Designing a minibinder against SecB

Our target is the preprotein translocase subunit SecB from an unclassified Balneola.

Target sequence: MEKKLSFGLDSFKVKSFRFDSTEKTIRKDRINFDIQLNIKSKKGERKCTVFFRIEAKHGKQQPISLGVIETETIYNLIGEIPYNEETDSIQLPNDLIVTFVSIGYSTTRGALLVKAQSTILADAPLPIIDPVKLWEHFKNQKSEKKSG

Starting binder: MKDFEKEAKEFEEKVLKENEDGIYYPVLIRIEPGEYLDDKDYELYFAKYLFKDGKLKLLEKFVN

Nothing here was assayed: the structures and all effects on binding are a model's predictions.

We begin in a binder loop, with D to L at position 3. Upon this edit, the complex is predicted to form about as readily. The pose shifts, but neither side chain keeps hold of the target, so we stay with the starting design.

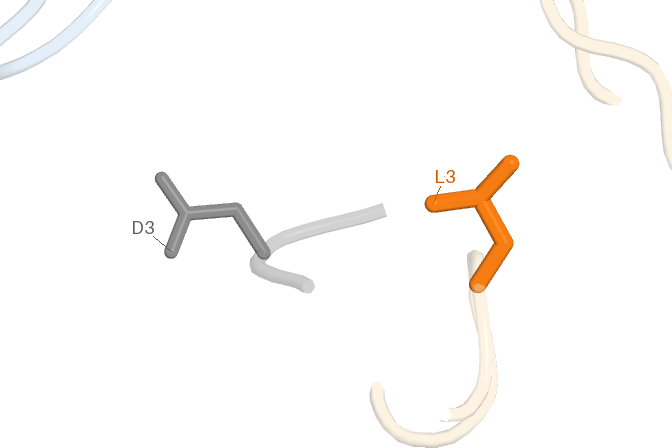
D to L at position 3, the old binder overlaid on the new pose, with the old side chain gray, the new one orange and no target residue (blue in these close-ups) near enough to draw. Here and below, any dashes link polar atoms that lie close in one sampled model; some don't hold up in repeat predictions, and the text doesn't count them.

Next is Y to F at position 36, also in a loop. This edit seems inconsequential for predicted binding. Either ring rests on the target's I128, which suggests the hydroxyl adds little. We keep tyrosine.

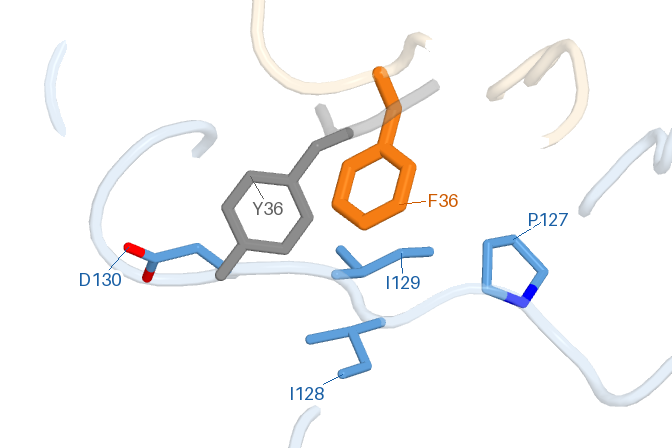
Y to F at position 36, beside target residues P127 to D130.

D to P at loop position 39, compared with the running best, produces tighter predicted binding. The aspartate had no lasting contact, whereas proline lies against the target's K133, L134 and H137. A small, rigid, nonpolar ring plausibly suits this helix surface. We carry it forward.

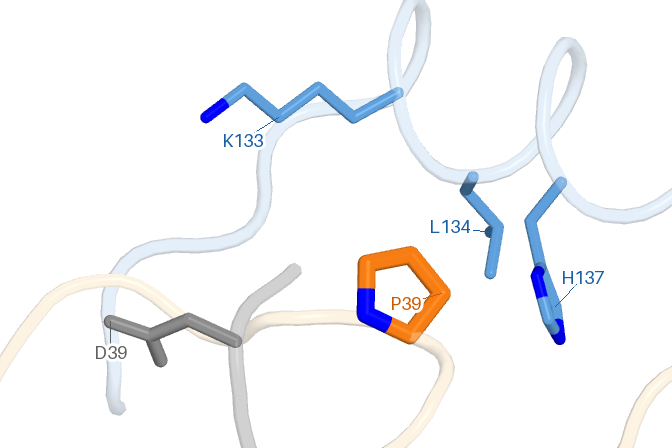
D to P at position 39, the old binder overlaid on the new pose, with target K133, L134 and H137.

Now take D to W at loop position 21 with I to T at position 23, in the first strand. Upon these edits, the modelled complex forms far less readily. D21 only grazed the target's K42 and K43, while I23 paired its backbone with target S41 and touched S89. The variant cannot be placed reliably, so we cannot tell which edit is responsible. We drop both.

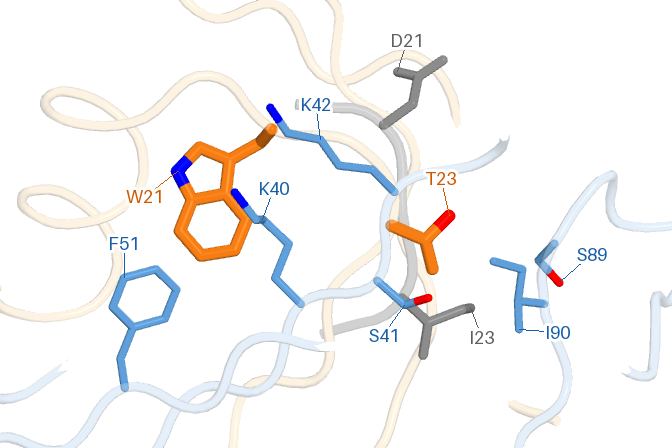
D to W at position 21 and I to T at position 23, near target K40 to K42, S89 and I90.

The first strand then receives G to A at position 22 and R to L at position 30. The pair seems strongly unfavorable to predicted binding. G22 skimmed the target's S41 and K42, and R30 formed a salt bridge with its D34. Again no dependable pose emerges, and neither edit stays.

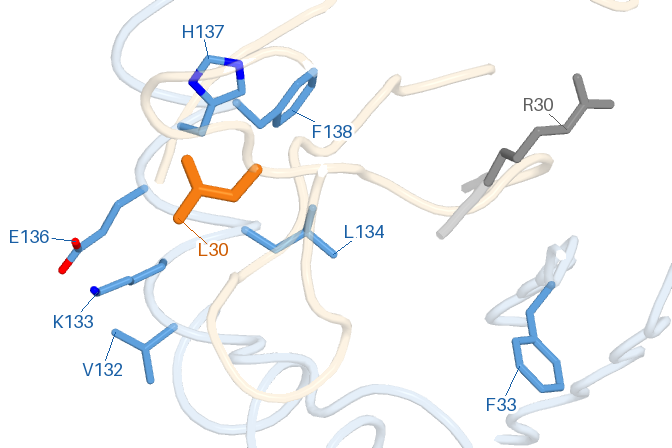
R to L at position 30, the variant overlaid on the earlier pose, with target F33, L134, H137 and neighbors.

R to I at position 30, on its own, produces equivalent predicted binding. Isoleucine gives up the salt bridge and only brushes the target's F33 and D34. That bridge looks dispensable, which casts suspicion on alanine 22 in the previous variant, though leucine 30 was never tried alone. Arginine remains.

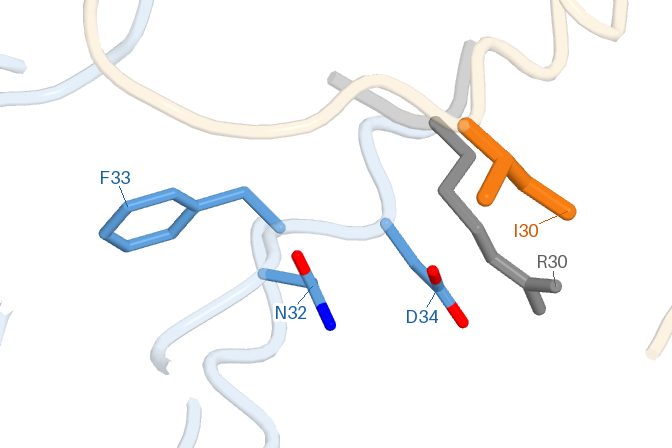
R to I at position 30, beside target N32, F33 and D34.

Upon changing L to S at loop position 37, the complex is predicted to form more readily. The contacts do not explain this: neither residue holds the target steadily, and the binder's helix even loses some packing. Serine may simply suit the loop better. It joins the running best.

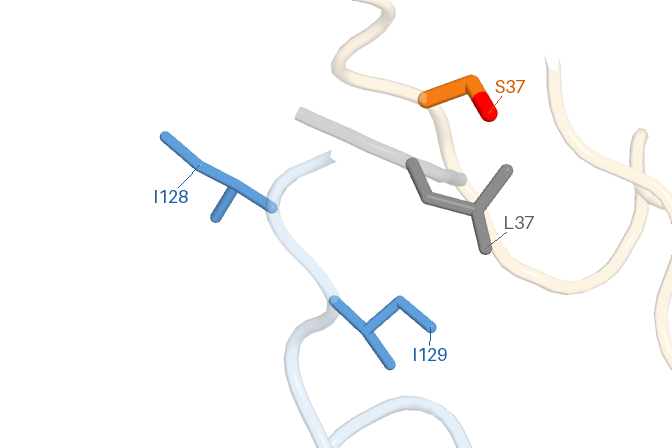
L to S at position 37, near target I128 and I129.

Consider I to V at position 29, in the first strand, with F to L at position 62, in the third. Together they seem inconsequential for predicted binding. Valine preserves the backbone hydrogen bond to the target's I35. Leucine, like phenylalanine, meets target F138 and Q141, and it adds H137. With the main contacts conserved and no clear gain, we keep neither.

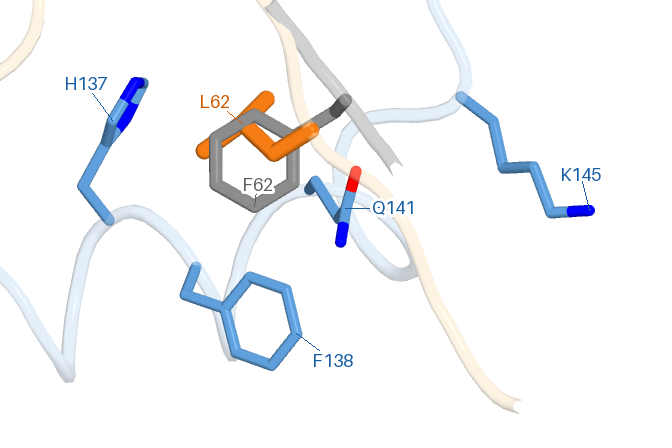
F to L at position 62, with target H137, F138, Q141 and K145.

V to A at position 27, in the first strand, and E to M at position 60, in the third, produce looser predicted binding. Alanine still pairs with and touches the target's L37, but offers less nonpolar surface. Methionine trades a salt bridge with target K142 for contact with F138. Either could be costly, and both are discarded.

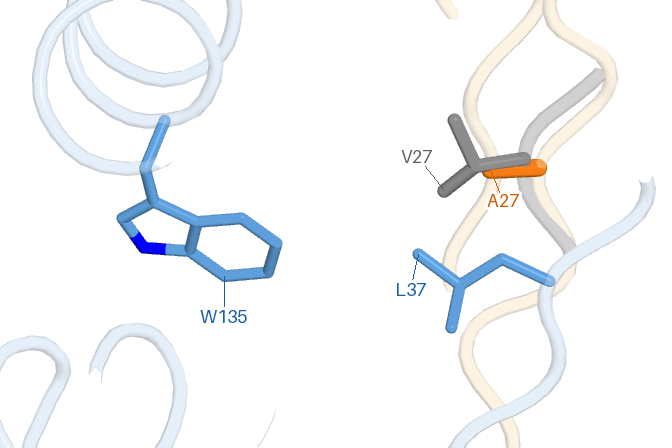
V to A at position 27, with target L37 and W135.

We return to the third strand for F to Y at position 62. Upon this edit, the modelled complex forms less readily. Both rings lie against the target's F138 and Q141, so the contacts offer no explanation. Perhaps the added hydroxyl is poorly accommodated. We leave it behind.

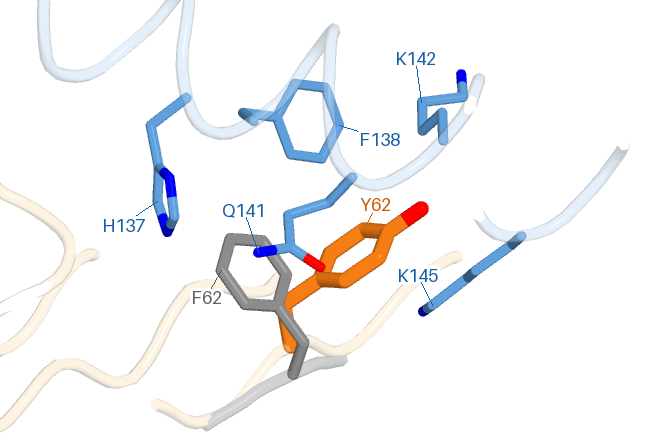
F to Y at position 62, with target H137, F138, Q141 and K142.

Now combine Y to S at position 24, in the first strand, with F to H at position 62. Placed in the running best, these seem favorable to predicted binding. Position 24 exchanges packing against the target's K40 for a hydrogen bond to N38, and the binder's E18 gains a salt bridge to K40. Histidine keeps target Q141 but lets go of F138. Smaller polar side chains may suit these polar neighbors, though we cannot divide the credit. Both go forward.

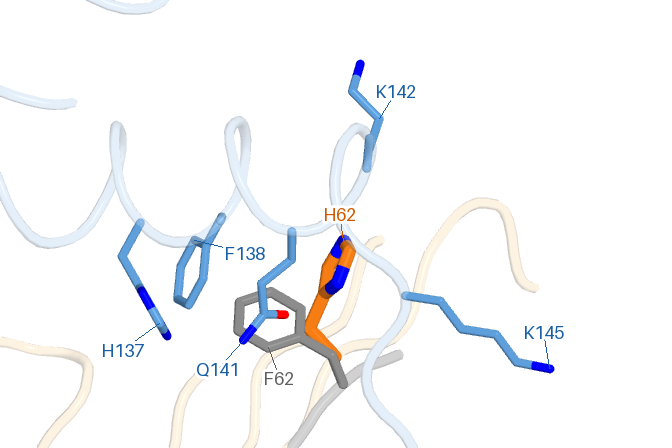
F to H at position 62, with target H137, F138, Q141 and K142.

E to F at helix position 7, with Y to N at position 25 in the first strand, produces looser predicted binding. Phenylalanine leans on the target's D34, removing a like-charge encounter there but also a salt bridge to K57. Asparagine keeps the backbone hydrogen bonds yet loses tyrosine's packing against target I39, I97 and W135. Uncovering that hydrophobic patch is a likely cost, although the edits were not separated. Neither is retained.

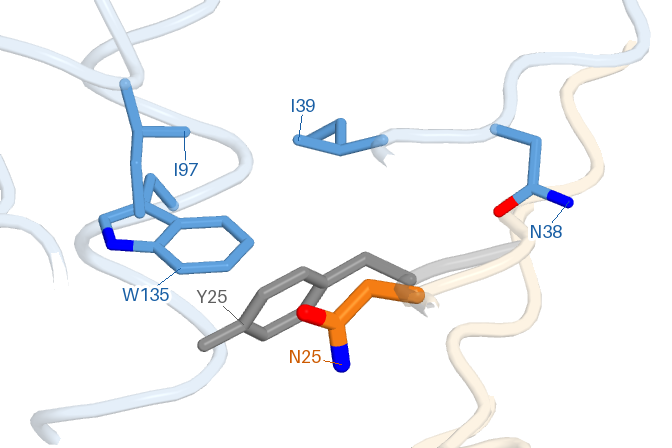
Y to N at position 25, with target N38, I39, I97 and W135.

Upon changing I to F at position 29, the complex is predicted to form more readily. The first strand's backbone bond to the target's I35 survives, and the ring adds packing against I35 and I129. It appears to reach nonpolar surface that isoleucine, and valine earlier, left unused. We adopt it.

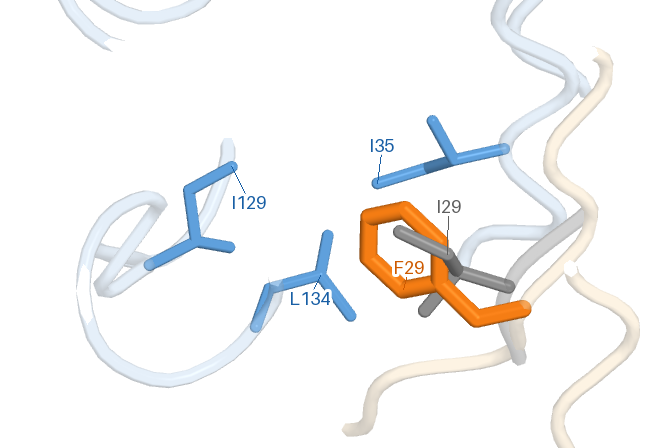
I to F at position 29, with target I35, I129 and L134.

Next come K to G at loop position 40 and E to D at position 60. They seem highly unfavorable to predicted binding. Position 40 hardly reaches the target's H137 either way, position 60 moves from target F138 to K142, and the binder's D21 loses its hold on target K43. These modest changes hardly explain so large a drop; glycine might loosen the loop. The running best stands.

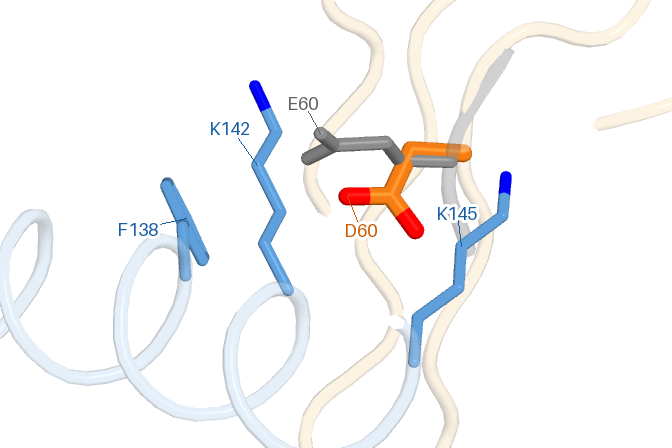
E to D at position 60, with target F138, K142 and K145.

In the first strand, S to Y at position 24 and P to N at position 26 produce tighter predicted binding. The restored tyrosine gives up the hydrogen bond to the target's N38 and lies on K40 again. Where proline scarcely met the target, asparagine hydrogen bonds to its Q36 and N38. Position 26 may be taking over serine's polar role, so that we get both kinds of contact. We keep the pair.

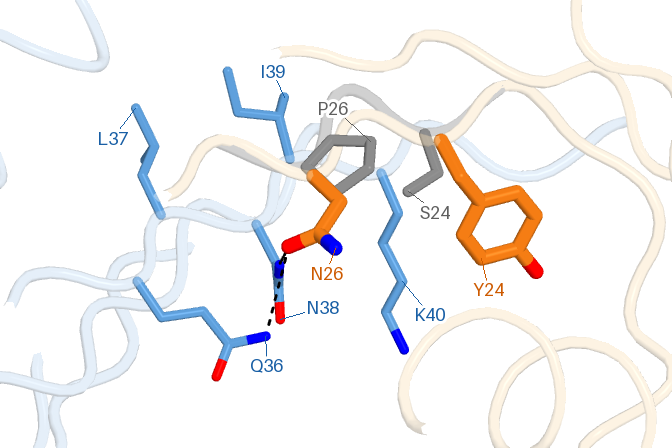
S to Y at position 24 and P to N at position 26, along target Q36 to K40.

Upon changing I to L at position 23, the modelled complex forms about as readily. Contact with the target's S89 disappears but the backbone bond to S41 persists, suggesting that strand pairing matters more here. Isoleucine stays.

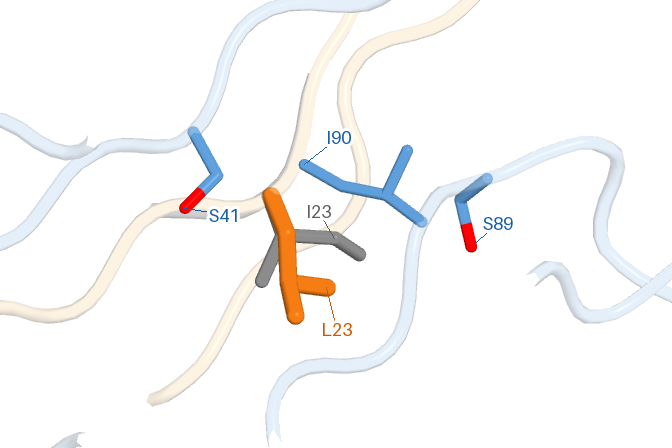
I to L at position 23, with target S41, S89 and I90.

Our best design is therefore the variant that introduced N26, and it also carries F29, S37, P39 and H62. It is predicted to bind far better than the start, with a confidently modelled interface.

Final binder: MKDFEKEAKEFEEKVLKENEDGIYYNVLFRIEPGEYSDPKDYELYFAKYLFKDGKLKLLEKHVN

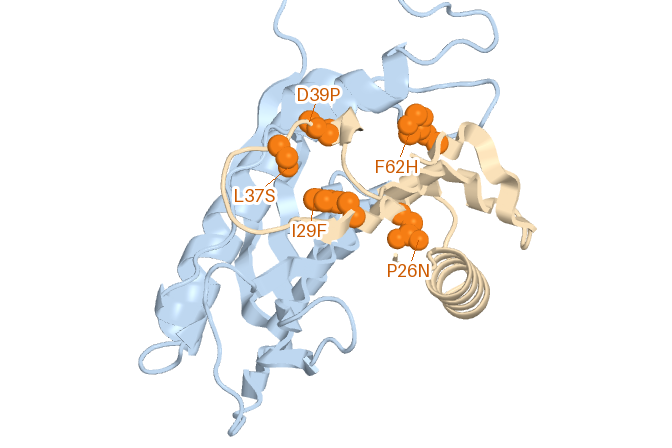
The final complex, target pale blue and binder pale orange, with side chains that differ from the start as orange spheres.

So what does this target want? The predictions favor a binder strand whose positions 23, 25, 27, 29 and 31 pair backbones with target S41, I39, L37, I35 and F33. That face should be hydrophobic, with an aromatic ring at 25 for the target's I39, I97 and W135, valine at 27, phenylalanine at 29 and isoleucine at 31. On the opposite face, they favor tyrosine at 24 against target K40, together with asparagine at 26 for target Q36 and N38.

Around that strand, the preferred design has proline at 39 against the target's helix, serine at 37, and histidine at 62, which ends up hydrogen bonding to target H137. Its acidic residues at 18, 20, 32, 38 and 60 meet target lysines.

The predictions discourage tyrosine at 62. With less certainty, since these edits came in pairs, they also argue against shrinking 25 or 27, enlarging 21 or 22, placing threonine at 23 or glycine at 40, and replacing glutamate at 60.